# Editing a minibinder against an arginine repressor

The surface this binder covers is a largely hydrophobic patch of β-strands, bordered by loops and a helix, on the arginine repressor from Gemmatimonadota. The target sequence may represent just one domain.

Target: MKIQRHAAILRVVRERRIESQDELREALSEEGFVVTQATLSRDIRELGLAKLADPQGGAYYAHPHRAALRPDLAQVLPALLVSVDGVGPLLVLKTASGSAGAVTEALDQAGWGEIMGTIAGDDTVLVITRSQKLREAIASRIEDLVRK

Starting binder, 63 residues: MSPRKYRYRLLLDPEDLSEEDREVLRVIVEALERFLRENPDISEDMREGIMDAIDDIKRILSQ

Predicted structure:
Amino acid sequence: MKIQRHAAILRVVRERRIESQDELREALSEEGFVVTQATLSRDIRELGLAKLADPQGGAYYAHPHRAALRPDLAQVLPALLVSVDGVGPLLVLKTASGSAGAVTEALDQAGWGEIMGTIAGDDTVLVITRSQKLREAIASRIEDLVRK
Amino acid sequence: MSPRKYRYRLLLDPEDLSEEDREVLRVIVEALERFLRENPDISEDMREGIMDAIDDIKRILSQ
Repeated sequence: MKIQRHAAILRVVRERRIESQDELREALSEEGFVVTQATLSRDIRELGLAKLADPQGGAYYAHPHRAALRPDLAQVLPALLVSVDGVGPLLVLKTASGSAGAVTEALDQAGWGEIMGTIAGDDTVLVITRSQKLREAIASRIEDLVRK
Repeated sequence: MSPRKYRYRLLLDPEDLSEEDREVLRVIVEALERFLRENPDISEDMREGIMDAIDDIKRILSQ
């Protein structure tokens, strides 16, 4: 069914790094969808998928708007961070108005294990760590990213 | 429930809490409660997020 096939394509490219149509066909086959090259090419076009360049090299299939919505910390912090402060295990990040969500998403993508949790408002992100020592380490790492 | 205006996440494994972990969580709750008292001008969204975090951690500690 076309609807089910399209949902599978979107799920696969979201969850896996797919660099070619052959890889996509193979992944779809693993989920029980057998499609021709012509059908797959049409599906890619209809879904608005594109082959995007990876900053680290190579290319992969993704929806252009979703790829543009996943910025990393090295891009986000110099542009959006206003100040860094802390108290005990709590790190306080002030951001440009309306930007706390983007900073928080970038922190999530960085996968720093020292972070126990985050709370974001409109212009403030509170980062919860297990100790003051870990909070200071994270703060130093953030300040290093902003200087670059 | 209405869409949230704030973002709250805890990365805790409540099934594997040691007694040392519980001490850390108690310190974190006290720090969060103090932050609320000392910063009355934070946005309502931030206040609600902090209160949710406190409630969740206290619930974990009571298990």

Every structure and outcome here comes from computation, with no binding measured. Each trial edits the best design so far, called the reference. Residues belong to the binder unless marked as the target's.

## Trial 1: Y8F and L32Q

Y8 sits in the binder's strand and L32 in its first helix. The starting design has no reliable pose, so neither has known contacts. Should I expect Y8F with L32Q to leave binding as it is, or change it?

Prediction: Change it, for the worse. The pose remains uncertain, leaving no contacts to explain why. Both edits are dropped.

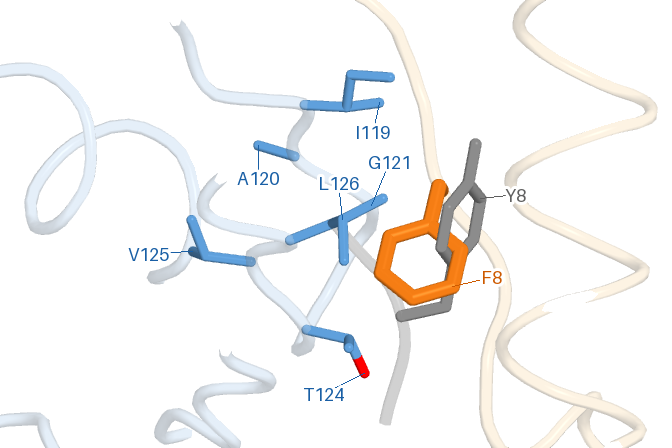
Y8F near target I119 and L126, with the old binder laid onto the new pose, the old side chain gray, the new one orange and target residues blue. These views use one predicted model apiece and draw its polar contacts as dashes; the discussion ignores those that don't recur across predictions.

## Trial 2: D21N and L32Q

D21 and L32, both in the first helix, have no established partners. Is the D21N and L32Q variant expected to keep, gain or lose binding?

Prediction: Likely to lose binding. Removing a charge and making a hydrophobic position polar yields no dependable pose, and neither edit can be singled out.

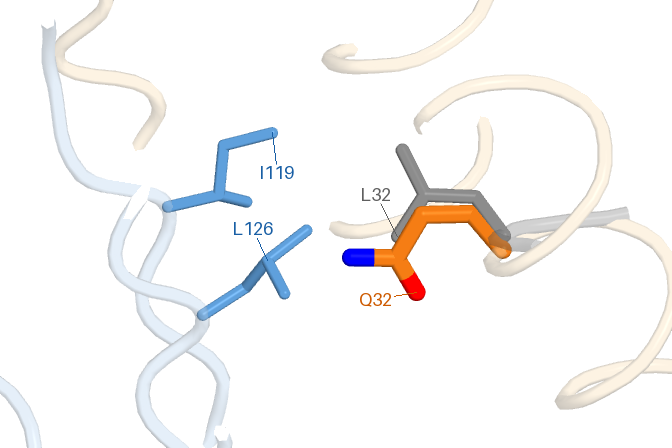
L32Q near target I119 and L126, with the old binder laid onto the new pose.

## Trial 3: E30A

E30 also lies in the first helix, its contacts unknown. Is E30A an upgrade?

Prediction: Yes, an upgrade. The binder now takes a defined pose, though A30 makes no lasting contact with the target. Alanine favors helices, so the benefit may be indirect. E30A enters the reference.

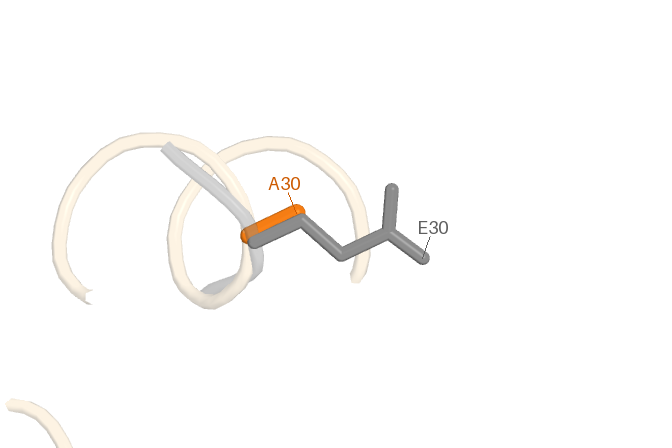
E30A, with no target residue close enough to be drawn.

## Trial 4: D21W

In the reference, D21 forms a salt bridge with target R130. Would you expect D21W to loosen the binder's hold?

Prediction: Yes, it loosens, and the pose becomes uncertain. Tryptophan is bulky and uncharged, so the lost charge pairing is a likely cause. D21 stays.

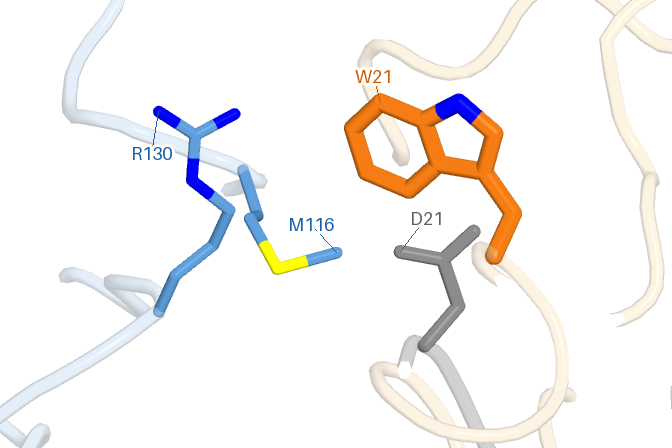
D21W beside target M116 and R130.

## Trial 5: L25R and I50F

L25, in the first helix, rests against target M116. I50, in the second, meets target I119 and L126. Could you tell me whether L25R with I50F is likely to hurt the interaction?

Prediction: Yes, it likely hurts it, and no clear pose emerges. Arginine brings charge to a hydrophobic contact and phenylalanine may crowd its neighbors; either could be responsible.

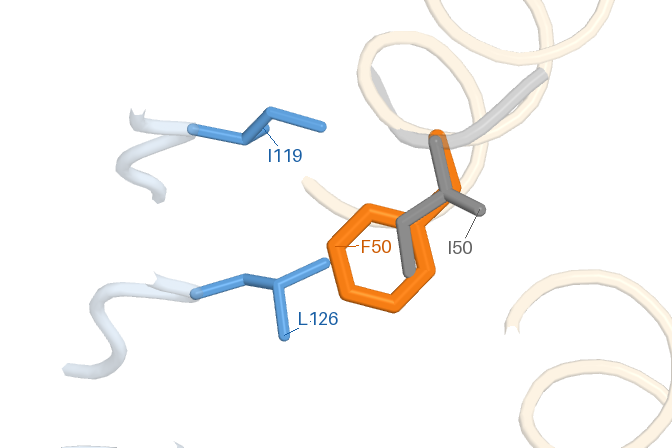
I50F beside target I119 and L126.

## Trial 6: I28R

I28, in the first helix, lies against target M116 and I128. I28R: keep or toss, binding-wise?

Prediction: Toss; binding worsens sharply, and the binder cannot be placed reliably. These nonpolar partners probably suit a long, charged side chain poorly, and target R130 nearby may repel it.

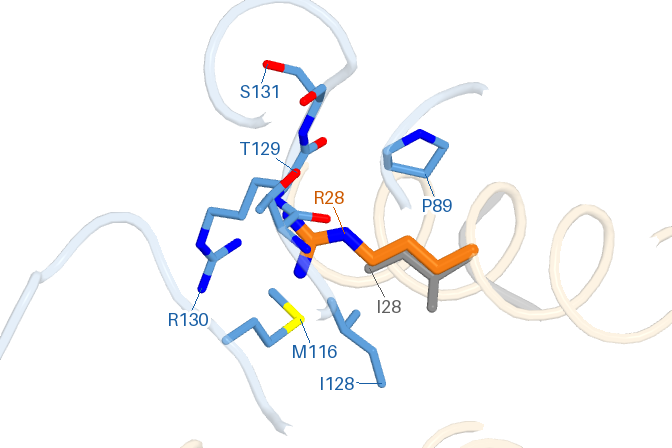
I28R near target M116, I128 and R130, with the variant laid onto the earlier design's pose.

## Trial 7: L11M and D45Y

L11, in the loop after the strand, touches target M116 and shares a backbone hydrogen bond with it. D45, in the second helix, hydrogen-bonds to the backbone of target D122. Should I expect L11M with D45Y to leave binding intact, or change it?

Prediction: Leave it about intact. M11 preserves leucine's contacts, while Y45 loses the hydrogen bond and only grazes target G121. That bond may be dispensable here, or the edits may offset each other. The reference stands.

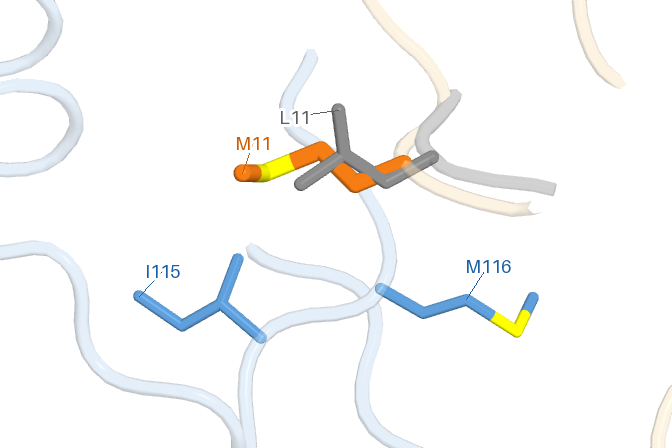
L11M beside target I115 and M116.

## Trial 8: Y8F and R9K

Y8 leans on target I119. Its strand neighbor R9 lies against target D108, forming a salt bridge, and pairs its backbone with target T118. Is the Y8F and R9K variant expected to keep, gain or lose binding?

Prediction: Likely to lose binding, along with a trustworthy pose. The ring and the positive charge both survive, so the chemistry offers no obvious culprit. Neither edit is kept.

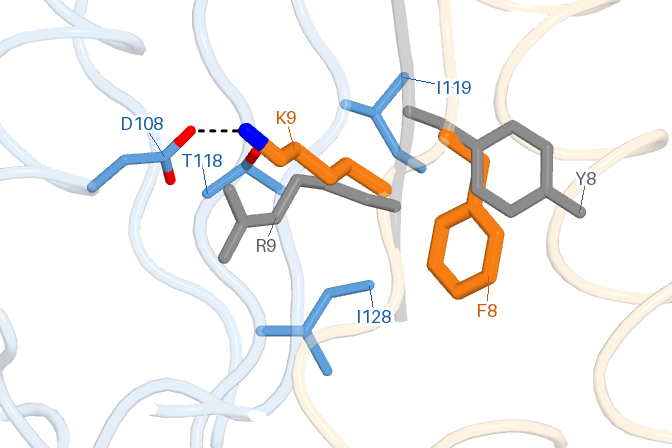
R9K and Y8F near target D108, T118 and I119.

## Trial 9: R7M and D21W

R7, in the strand, makes a salt bridge with target D108 and a backbone hydrogen bond with target A120. D21 pairs with target R130. Is R7M with D21W an upgrade?

Prediction: No, a large downgrade, with no settled pose. Neither replacement can form a salt bridge. D21W is unfavorable alone, and R7M may add to the cost in this setting.

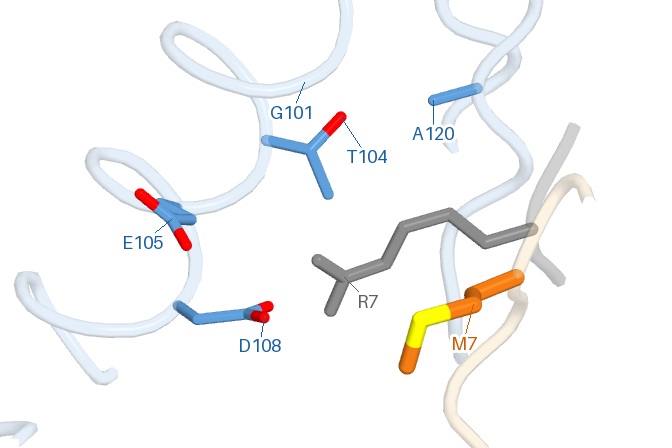
R7M near target T104, D108 and A120.

## Trial 10: I28K and G49S

I28 contacts target M116 and I128, while G49, in the second helix, just brushes target I119. Would you expect I28K with G49S to loosen the hold?

Prediction: Yes, it loosens greatly, and the pose is unresolved. The result echoes I28R, suggesting that positive charge is unwelcome at position 28, though serine may contribute.

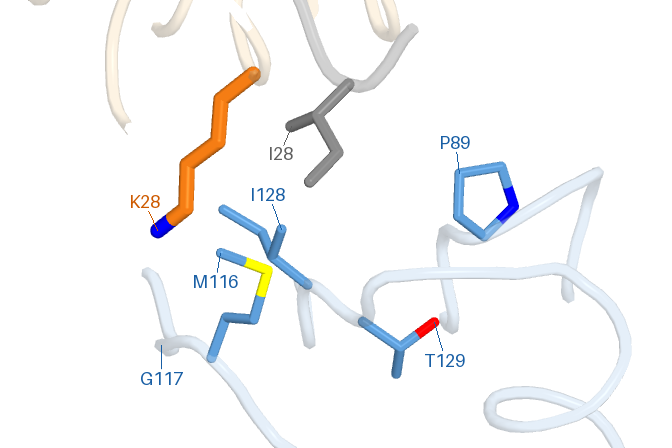
I28K near target P89, M116 and I128.

## Trial 11: G49F and I50V

G49 sits at the edge of target I119, and I50 nestles against target I119 and L126. Is G49F with I50V likely to hurt the interaction?

Prediction: Yes, it likely hurts it, leaving the placement doubtful. A ring may not fit where glycine was, and the shorter valine may leave a gap. Both edits are discarded.

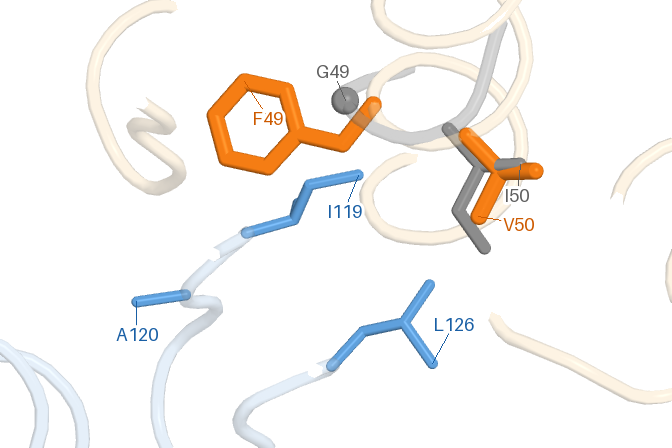
G49F and I50V near target I119, A120 and L126.

## Trial 12: L12M and L32V

L12, in the loop, touches target M116, and L32, in the first helix, touches target L90. L12M with L32V: keep or toss?

Prediction: Toss; binding worsens and the pose is no longer dependable. Both replacements are hydrophobic, so shape may matter. Valine is shorter than leucine and less suited to a helix, but its effect is not isolated.

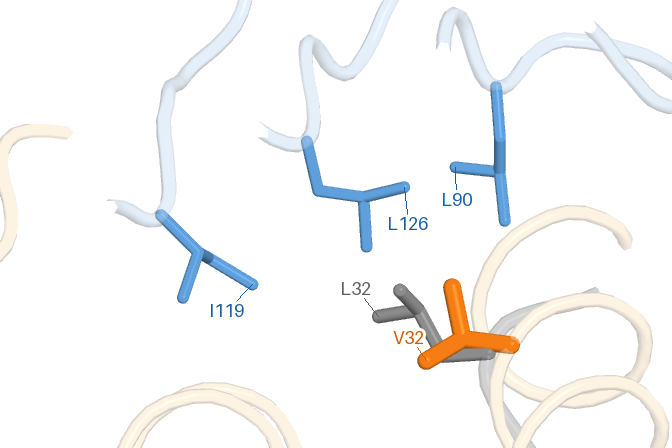
L32V near target L90, I119 and L126, with the variant laid onto the earlier design's pose.

## Trial 13: R9K and L11F

R9 engages target D108 through its side chain and target T118 through its backbone. L11 meets target M116 by both routes. Should I expect R9K with L11F to leave binding intact, or change it?

Prediction: Change it, much for the better. K9 retains the salt bridge and backbone bond. F11 keeps its backbone bond and spreads across target I115, M116 and G117. That broader coverage is a plausible cause, though neither edit is tested alone. Both join the reference.

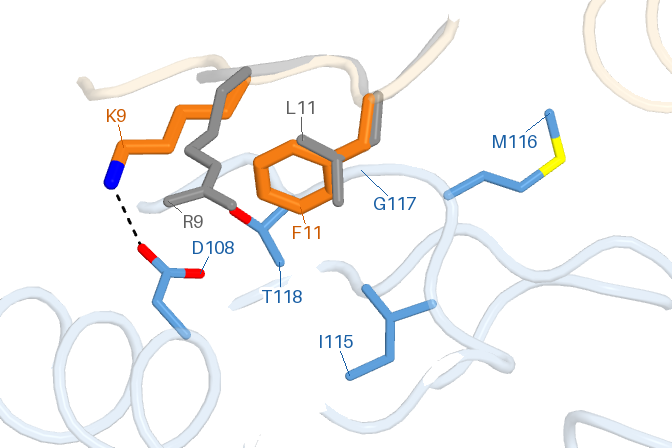
R9K and L11F with target D108, I115, M116, G117 and T118.

## Trial 14: R7E and M46I

R7 now hydrogen-bonds to the backbone of target G101, besides pairing with target A120. M46, in the second helix, covers target I119, A120, G121 and T124. Is the R7E and M46I variant expected to keep, gain or lose binding?

Prediction: Likely to gain a great deal. E7 keeps only the backbone bond to target A120, I46 concentrates on target I119 and T124, and Y8 regains contact with target I119. The stiffer isoleucine may seat better, but the contacts do not fully explain the gain. Both edits are carried forward.

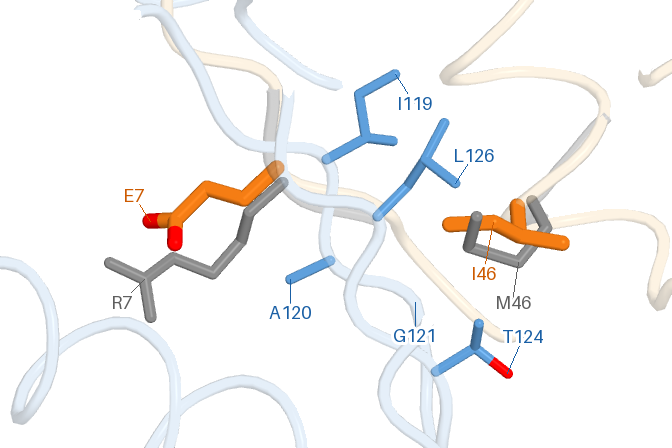
M46I and R7E near target I119, A120 and T124, with the old binder laid onto the new pose.

## Trial 15: Y8F and D45S

Y8 rests on target I119. D45 lies against target G121 and hydrogen-bonds to the backbone of target D122. Is Y8F with D45S an upgrade?

Prediction: No, a steep downgrade, without a reliable pose. Serine may be too short for the hydrogen bond, but losing that bond was tolerated in the D45Y variant, so suspicion also falls on Y8F.

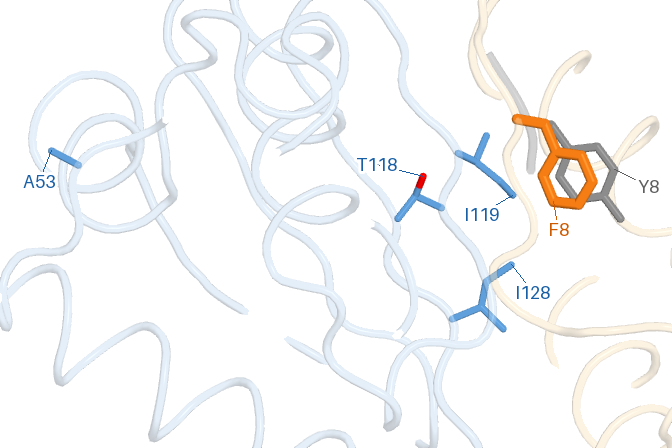
Y8F near target A53, T118, I119 and I128.

## Trial 16: K5L and E7L

K5, in the loop before the strand, lightly touches target A120 and G121. E7 pairs its backbone with target A120. Would you expect K5L with E7L to loosen the hold?

Prediction: Yes, it loosens considerably, and the binder shifts. L5 meets target A53, L7 keeps the backbone bond, and target M116 gains L12 as a partner while losing V24. The added hydrophobic side chains may draw the binder into a poorer fit.

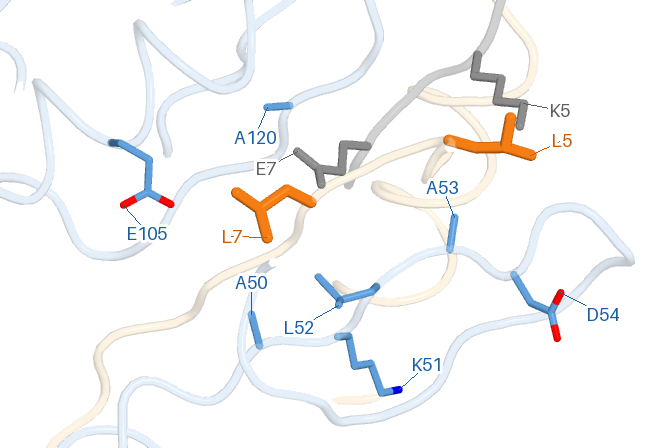
E7L and K5L near target L52, A53, E105 and A120.

## Trial 17: Y8F and L17V

Y8 contacts target I119, whereas L17, in a loop, has no regular target partner. Is Y8F with L17V likely to hurt the interaction?

Prediction: Yes, it likely hurts it. F8 still reaches target I119 and V17 stays clear of the target, but I28 loses touch with target M116. A small rearrangement could be responsible. The reference is unchanged.

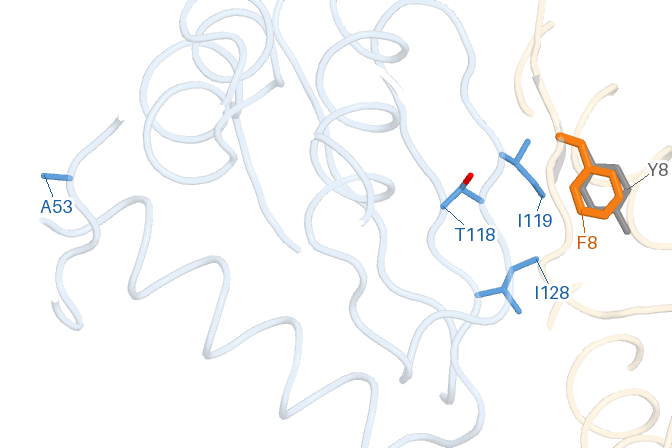
Y8F beside target I119, with target A53, T118 and I128 nearby.

## Trial 18: Y8F

This edit removes only the hydroxyl from Y8, the strand residue lying against target I119. Y8F: keep or toss?

Prediction: Toss; binding worsens markedly and the pose becomes uncertain. Every variant containing Y8F fares worse than its reference, which suggests that the hydroxyl matters. No hydrogen bond from it to the target is seen, so the contacts leave the reason open.

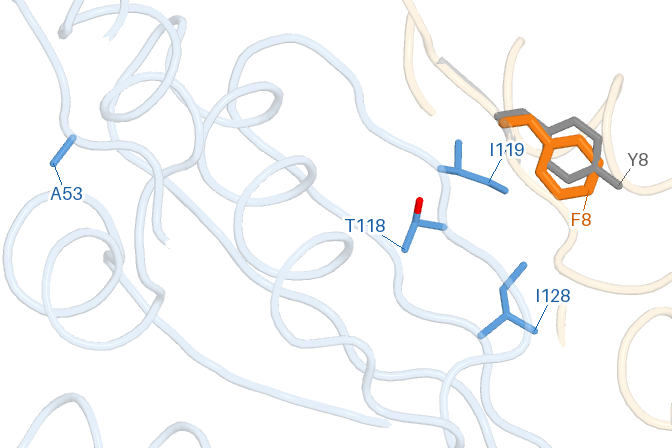
Y8F amid target A53, T118, I119 and I128.

## The design with R7E, R9K, L11F, E30A and M46I

The best design overall comes from trial 14. It is predicted to bind far better than the start, with a confidently modelled interface.

Final binder: MSPRKYEYKLFLDPEDLSEEDREVLRVIVAALERFLRENPDISEDIREGIMDAIDDIKRILSQ

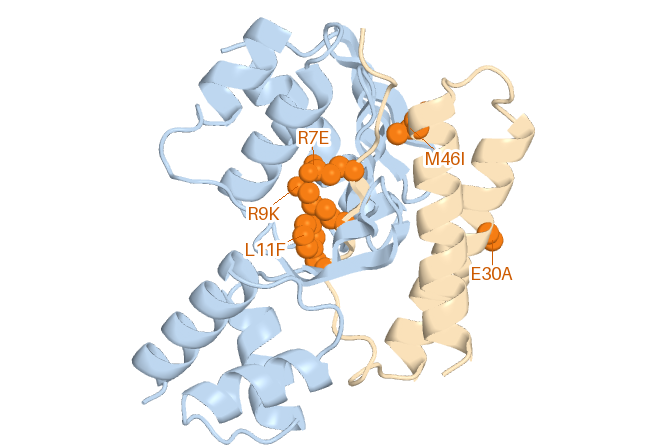
The whole final complex, with the target pale blue, the binder pale orange and side chains that differ from the start as orange spheres.

## What does this target want from a binder?

The predictions favor a binder that pairs with the target's strand, with the backbones of E7, K9 and F11 bonding to target A120, T118 and M116. They favor tyrosine at position 8, and the best design has an aromatic ring at 11. Charges meet partners at the rim: K9 with target D108, and D21 with target R130.

The helices supply hydrophobic cover. V24, L25 and I28 gather around target M116, while A31, L32 and F35 cover target V87, P89, L90 and V92. I46, I50 and A53 converge on target I119. Away from the contacts, alanine is preferred to glutamate at 30, and D45 appears negotiable.

The predictions argue most directly against Y8F, D21W and positive charge at 28. Paired edits also suggest caution about charge at 25, polar or smaller residues at 32, resizing 49 and 50, and leucines at 5 and 7.